Client: How does a small protein grip a surface where tyrosine, phenylalanine and methionine side chains lie among charged groups? That is the problem this site on dUTPase poses for a 63-residue minibinder.

The target sequence: MILSEQTFIELAGKQEVLDAKIKAANNVTDLPLRRIELYYRIELAECLNELKGDFKHWSNKPMRREAFIEELVDALHFYLSYVNHMAESYDAQDDMPGYYQEEYRYLEEGYRFYVDVLLDDEERCLKETPKHEIAISIITDMNFYSSFAKLLYLAESYGIKEQDIIDAYKRKNDINHERSDSGVY

The starting binder: MEKEPLPPFLARGIKRAISSGDLFTPEAKESLRQTMAMGFEANPSDFTKEELEIIEKILDEFR

The predicted pose of the binder on its target:
Amino acid sequence: MILSEQTFIELAGKQEVLDAKIKAANNVTDLPLRRIELYYRIELAECLNELKGDFKHWSNKPMRREAFIEELVDALHFYLSYVNHMAESYDAQDDMPGYYQEEYRYLEEGYRFYVDVLLDDEERCLKETPKHEIAISIITDMNFYSSFAKLLYLAESYGIKEQDIIDAYKRKNDINHERSDSGVY
Amino acid sequence: MEKEPLPPFLARGIKRAISSGDLFTPEAKESLRQTMAMGFEANPSDFTKEELEIIEKILDEFR
Repeated sequence: MILSEQTFIELAGKQEVLDAKIKAANNVTDLPLRRIELYYRIELAECLNELKGDFKHWSNKPMRREAFIEELVDALHFYLSYVNHMAESYDAQDDMPGYYQEEYRYLEEGYRFYVDVLLDDEERCLKETPKHEIAISIITDMNFYSSFAKLLYLAESYGIKEQDIIDAYKRKNDINHERSDSGVY
Repeated sequence: MEKEPLPPFLARGIKRAISSGDLFTPEAKESLRQTMAMGFEANPSDFTKEELEIIEKILDEFR
């Protein structure tokens, strides 16, 4: 999977700091989990929209790598935001690193379930699935671990590397910190 | 066909949907049905009694 445990834990921690700042700056005292889920699913759809001619029968345009990475990172921000907001439901405040490790294991298990399946179970095997069917499977999947794991595989299939994700996330995180500090959105 | 226990990531996702109130939408209920149709069953060790009752109530809507 193109997202390692070390990277996941680091970015989850950065997202917690950013989310706390945004909520304080905007006087947000309650953010429903269903609202975060909506934002995540919007970004999934925008990410899939960047597939261009691989998905859209009216387009011969190639997939736009940089735009896809940007939308992937936007989905990642909301994925990590959801993870951090769920920490209260699991009473995880005493061991956030252990909580992040466990959340990564669920994501990695989801990835292995769909990608590392034996060839004789082709219904689950994304390696044997056309990209437009992978996209349908992502957008219709209500499970966060499943949908994001499939998206990470799709990114890998386009040659996207973990460093591309790290660089884009940190750049976007810095922009979001600057916006929150200045009050300009 | 012999049913297998839900893989942990699927069980965790169902527990999250229950906790957030998501399992009351038609889309989430259909997603649960499709998951179980893959040949899985809810393992009692992974769910509370209340969670199992919610799951069974939803699945009964399809029978």

Consultant: It has to cover nonpolar surface while accommodating the polar groups nearby. At the start, the binder's first helix supplies most of the contacts, with help from its loops and second helix. Every structure and binding effect discussed here is computed, not measured.

Client: What does the binder swap D22->S do?

Consultant: It is predicted to be helpful, and this variant becomes the running best. In a binder loop, D22 forms a salt bridge with target R34 but also sits near the negative charge of target E37. Serine only grazes both. Removing the repulsion may be worth more than keeping the bridge.

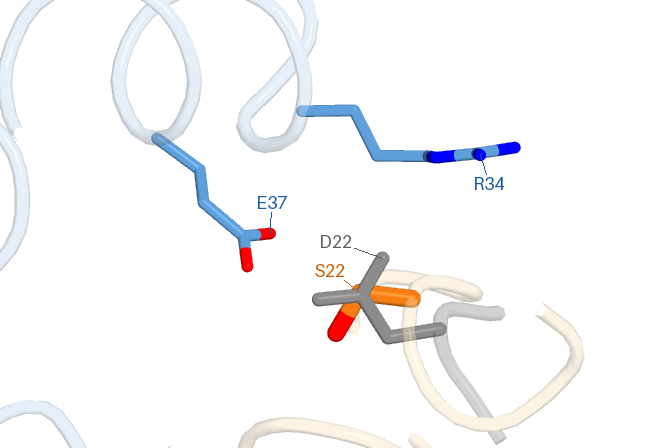
D22->S beside target R34 and E37, with the old side chain gray, the new one orange and target residues blue. Only one of the repeated predictions is pictured each time, with dashes for its possible hydrogen bonds; a bond that most other predictions lack is treated as absent in the text.

Client: How about F9->M in the first helix?

Consultant: The calculation strongly disfavors it. Binder F9 lies against target Y106, E109, G110, F113 and Y114, with backbone hydrogen bonds to E109 and N143. The methionine variant cannot be placed reliably, which suggests that a flexible chain is a poor substitute for the broad, flat ring.

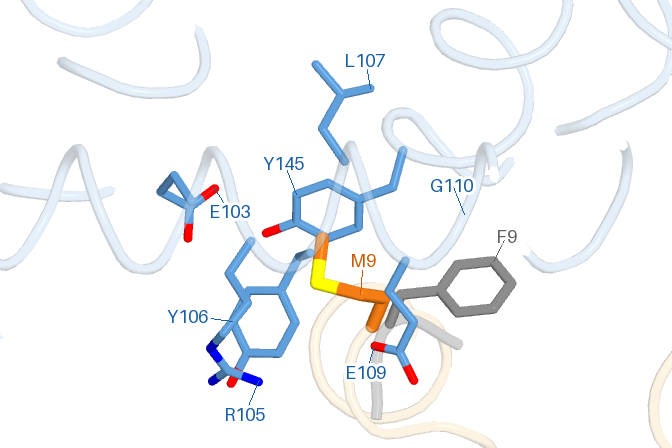
F9->M laid onto the earlier design's pose, near target Y106, E109, G110 and Y145.

Client: And G13->Q, a turn further along?

Consultant: Predicted binding is much weaker. Binder G13 just brushes target N143 and Y145, and with glutamine no dependable binding arrangement emerges. The helix probably passes too close to the target here to fit a long side chain.

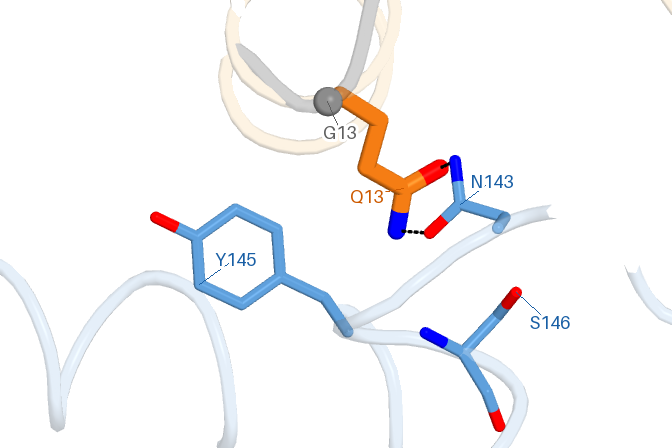
G13->Q with target N143, Y145 and S146.

Client: What happens with P8->Y?

Consultant: It is predicted to be very harmful. Binder P8, at the beginning of the first helix, rests against target Y106 and E109. Its compact, rigid ring may both fit that surface and help start the helix. The tyrosine variant's placement is too uncertain to confirm either idea.

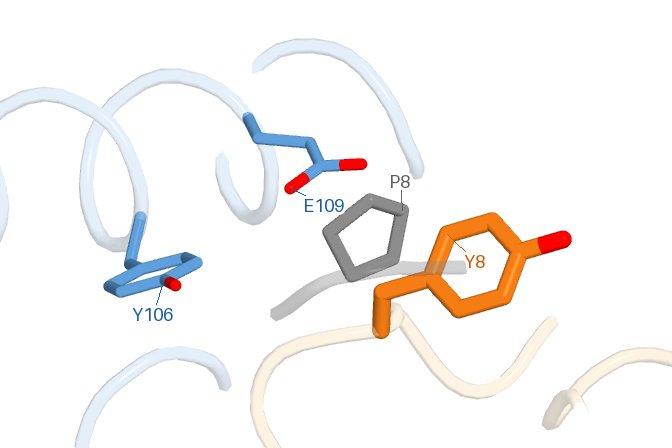
P8->Y laid onto the earlier design's pose, beside target Y106 and E109.

Client: Suppose R16->F and G21->W come together?

Consultant: The pair underperforms badly in silico. In the running best, R16 on the first helix contacts target M86 and Y90, hydrogen-bonds to Y99 and forms a salt bridge with E103. Binder G21, in a loop, skims target R34. The variant has no trustworthy pose, so lost polar bonds, added bulk and a strained loop all remain possible causes.

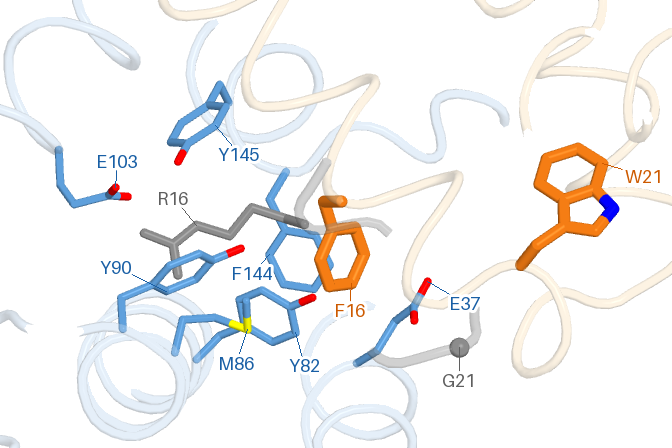
R16->F and G21->W laid onto the earlier design's pose, with target residues including E37, M86, Y90 and E103.

Client: What about P7->H with R16->I?

Consultant: That combination is predicted to be neutral, so it is not carried forward. Histidine in the binder loop meets target F113, as proline does. Isoleucine gives up arginine's polar bonds and lies against target Y82, M86 and Y145. Nonpolar contact may compensate for the salt bridge, though the two swaps could also offset each other.

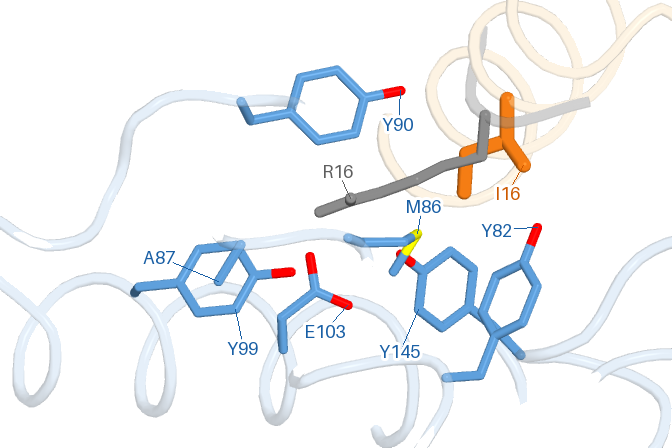
R16->I among target Y82, M86, Y90, Y99, E103 and Y145.

Client: How does G13->A fare?

Consultant: It is disfavored by the calculation. Alanine presses against target N143 and Y145 where glycine makes little contact, while binder F9 loses its contact with target Y114 and its backbone hydrogen bond to N143. Taken with the glutamine result, this suggests that even a methyl group disturbs the seating of the helix.

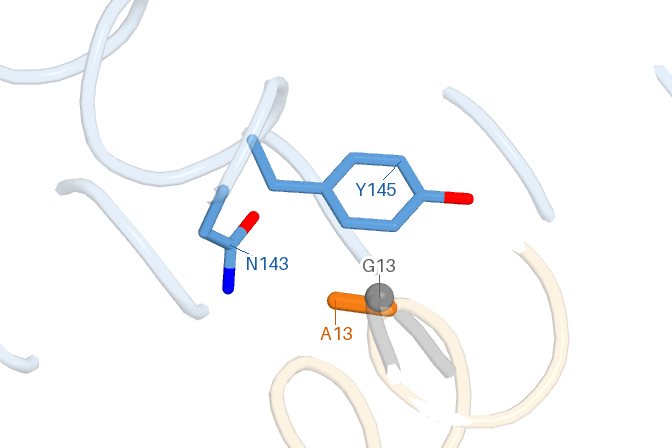
G13->A beside target N143 and Y145.

Client: What is the effect of F9->T?

Consultant: It is predicted to be highly deleterious. The ring that reaches from target Y106 to F113 is gone, and the variant finds no convincing position on the target. Threonine is short, branched and generally a poor helix former. Since methionine also fares badly, the missing aromatic surface is the likelier common cause.

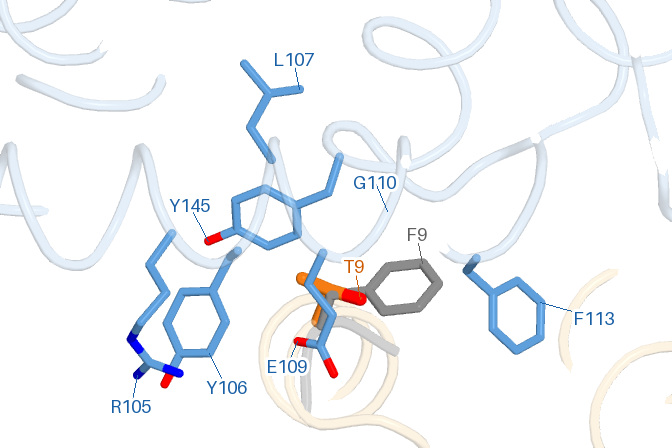
F9->T laid onto the earlier design's pose, near target Y106, E109, G110, F113 and Y145.

Client: And A17->Q together with S19->K, both in the first helix?

Consultant: Predicted binding is much stronger, and both swaps enter the running best. Alanine has no steady partner, whereas glutamine hydrogen-bonds to the backbone of target M142. Serine hardly reaches target M86 and Y90, whereas lysine lies along M86 and S89. Binder R16 also picks up contact and a hydrogen bond with target Y145. Longer reach plausibly helps at both positions, but the credit belongs to the pair.

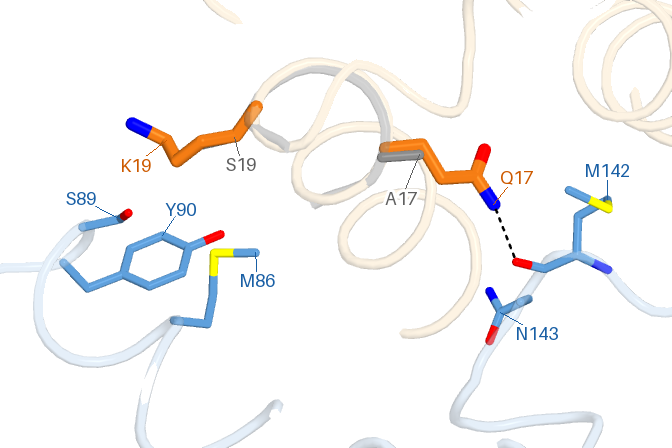
S19->K and A17->Q with target M86, S89, Y90, M142 and N143.

Client: From there, what does Q17->V do?

Consultant: It is strongly disfavored by the calculation. Valine touches target M142, but its side chain cannot hydrogen-bond to that residue's backbone. Binder R16 also loses its hydrogen bond to target Y99. This lone swap points to glutamine's bond as important, although valine's low helix propensity may add to the cost.

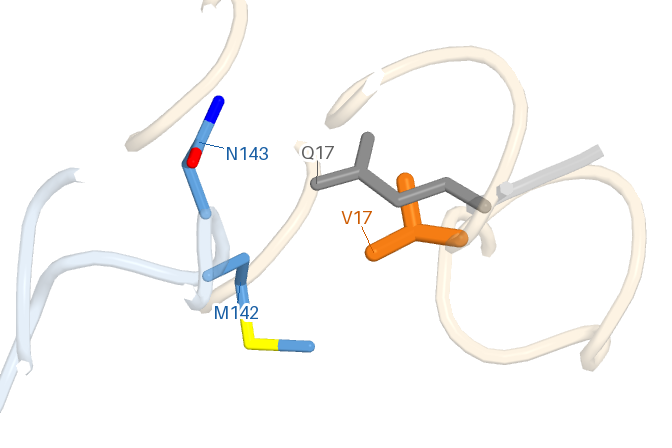
Q17->V beside target M142 and N143.

Client: How about K19->S with K29->R?

Consultant: The variant underperforms in silico. Serine keeps only a faint contact with target M86, where lysine covers M86 and S89, and the bond from binder R16 to target Y99 disappears. Position 29, in the binder's second helix, has no consistent target contact with either side chain. The shortening at 19 is therefore the more probable cause, though it is not isolated.

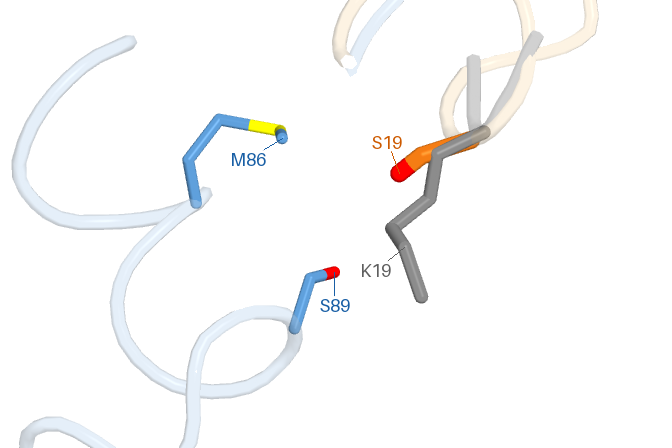
K19->S beside target M86 and S89.

Client: What happens with R12->N in the first helix?

Consultant: It is predicted to be harmless, with no gain, so the running best keeps arginine. Binder R12 lies against target Y90, Y106 and Y145 and forms a salt bridge with E103. Asparagine retains the Y106 contact and hydrogen-bonds to Y145. Apparently the bridge is dispensable when another suitable interaction takes its place.

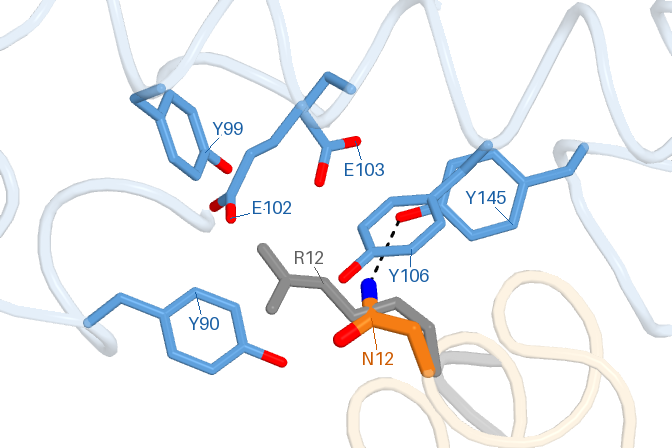
R12->N among target Y90, E103, Y106 and Y145.

Client: And R12->D?

Consultant: Predicted binding is far weaker. Aspartate contacts target Y106 and Y145 and also hydrogen-bonds to Y145, but it puts a negative charge near E103, arginine's former partner. Binder P7 loses its contact with target F113 as well. Because the similarly sized asparagine is tolerated, charge repulsion is the most plausible explanation.

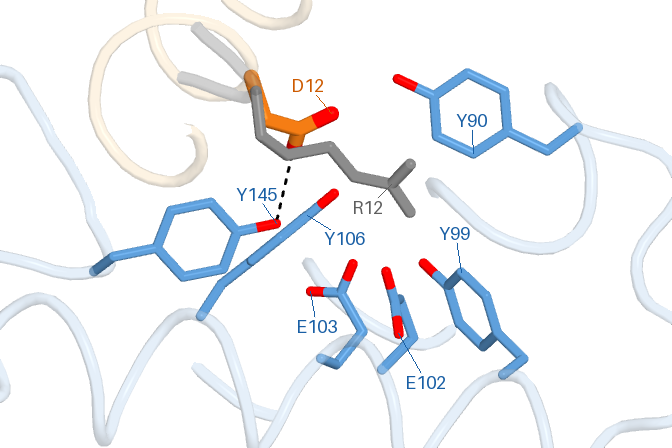
R12->D among target Y90, E102, E103, Y106 and Y145.

Client: How does Q17->W fare?

Consultant: It is predicted to be harmful. Tryptophan preserves the hydrogen bond to the backbone of target M142 and adds contact with M142 and N143, while binder R16 loses its bond to target Y99. These contacts do not clearly explain the decline. Keeping the backbone bond may be why it costs less than valine does.

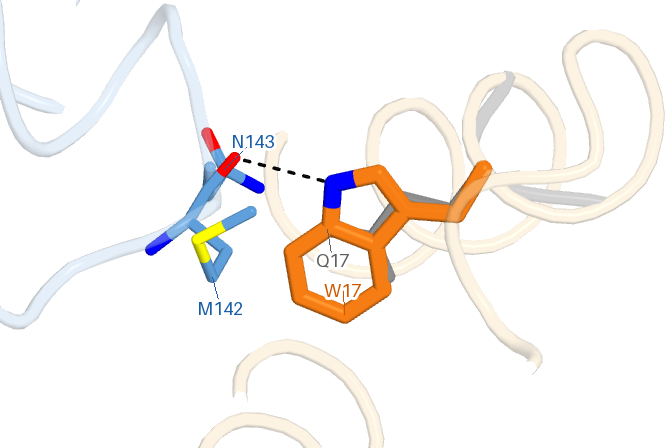
Q17->W beside target M142 and N143.

Client: Suppose R16->M comes with A28->G?

Consultant: This variant outperforms the running best in silico and replaces it. Methionine keeps arginine's contacts with target Y82, M86 and Y145, while giving up the hydrogen bonds to Y99 and Y145 and the salt bridge with E103. In the binder's second helix, A28 rests on target M142, which glycine only brushes. A flexible nonpolar chain at 16 may fill its space without the cost of burying a charge, and glycine may ease crowding near M142. Either swap, or both, could be responsible.

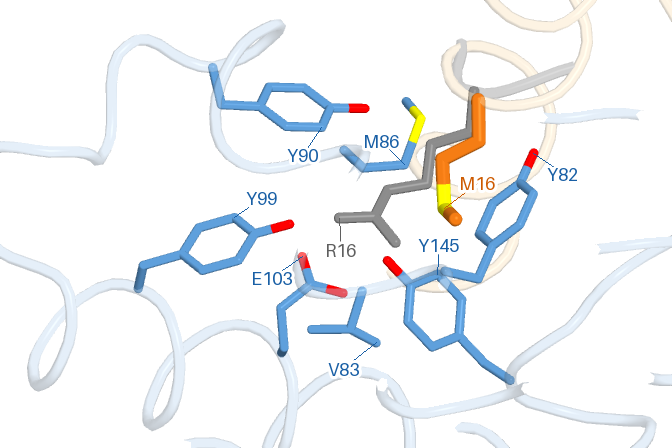
R16->M among target Y82, M86, Y99, E103 and Y145.

Client: What about L10->P with M38->H?

Consultant: The calculation heavily disfavors the pair. Binder L10, in the first helix, lightly touches target F113 and N143, and binder M38, in the second, sits against F113. No reliable complex emerges for the variant. Proline could distort the helix next to binder F9, and histidine could suit the nonpolar contact poorly, but the effects cannot be separated.

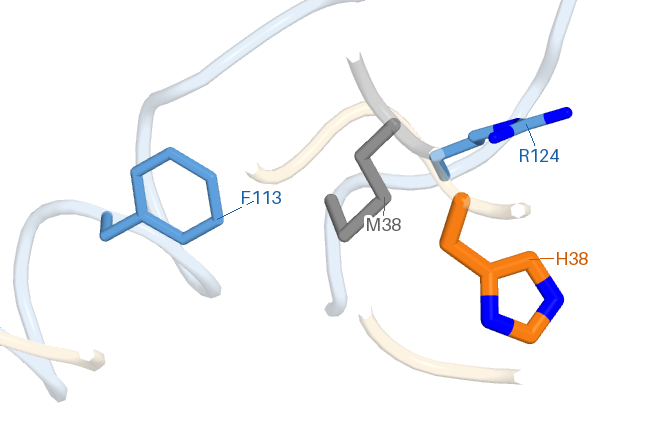
M38->H near target F113 and R124.

Client: And L10->Y with M38->A?

Consultant: Together they are predicted to be deleterious. Tyrosine settles against target F113 and hydrogen-bonds to Y114, while alanine loses methionine's contact with F113. The new interactions may not repay that loss, or the swaps may disturb how the binder's helices fit together.

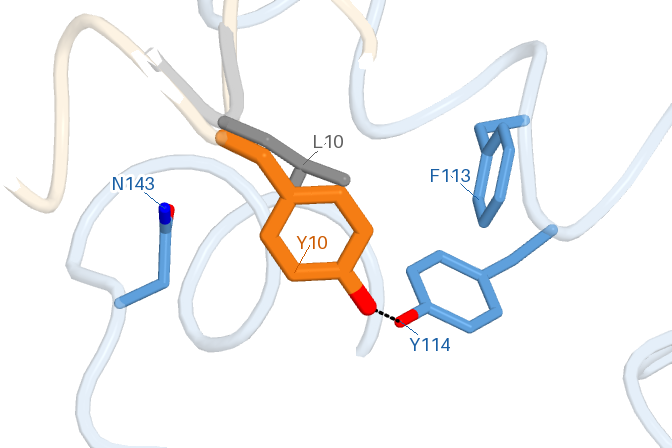
L10->Y with target F113, Y114 and N143.

Client: What do R12->P and Q17->R do together?

Consultant: Predicted binding is much weaker. The swaps remove binder R12, with its tyrosine contacts and salt bridge to target E103, and binder Q17, which touches target M142 and bonds to its backbone. The variant's placement is uncertain. Proline within the main binding helix is a natural suspect, since it lacks the backbone NH that a helix uses, but arginine at 17 may contribute.

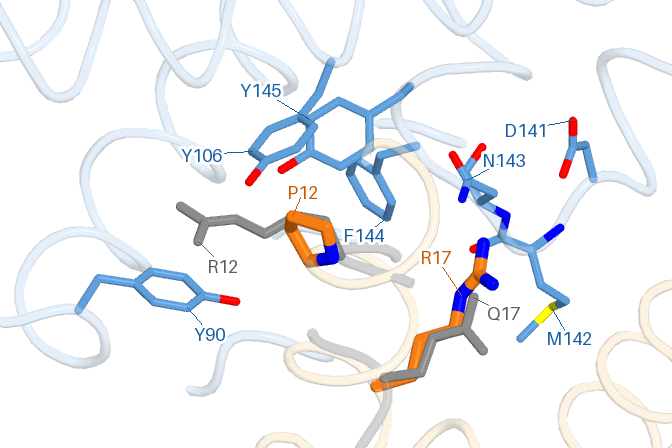
R12->P and Q17->R laid onto the earlier design's pose, near target Y90, Y106, M142, N143 and Y145.

Client: Which design comes out best overall?

Consultant: The one carrying D22->S, A17->Q, S19->K, R16->M and A28->G. Its predicted binding is much stronger than that of the start, and its interface is modelled with confidence.

Its sequence: MEKEPLPPFLARGIKMQIKSGSLFTPEGKESLRQTMAMGFEANPSDFTKEELEIIEKILDEFR

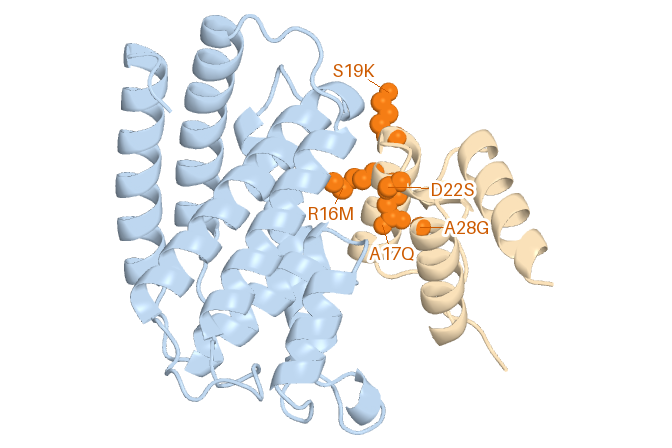
The whole final complex, with the target pale blue, the binder pale orange and side chains that differ from the start as orange spheres.

Client: So what does this target want from a binder?

Consultant: The predictions favor a closely seated first helix. On the binder, that means compact P8 against target Y106 and E109, the aromatic ring of F9 across target Y106, G110 and F113, and glycine at 13, where there seems to be no spare room. Position 12 accepts arginine or neutral asparagine. Glutamine is preferred at 17, where it bonds to the backbone of target M142, and uncharged serine at 22, near target E37.

With less certainty, since the evidence comes from paired swaps, the predictions also favor methionine at 16 among target Y82, M86 and Y145, lysine at 19 along target M86 and S89, and keeping binder L10 and M38 near target F113.

They argue against negative charge near target E103 or E37, losing the ring at 9, bulk at 8 or 13, valine or tryptophan at 17, and probably new prolines within the first helix.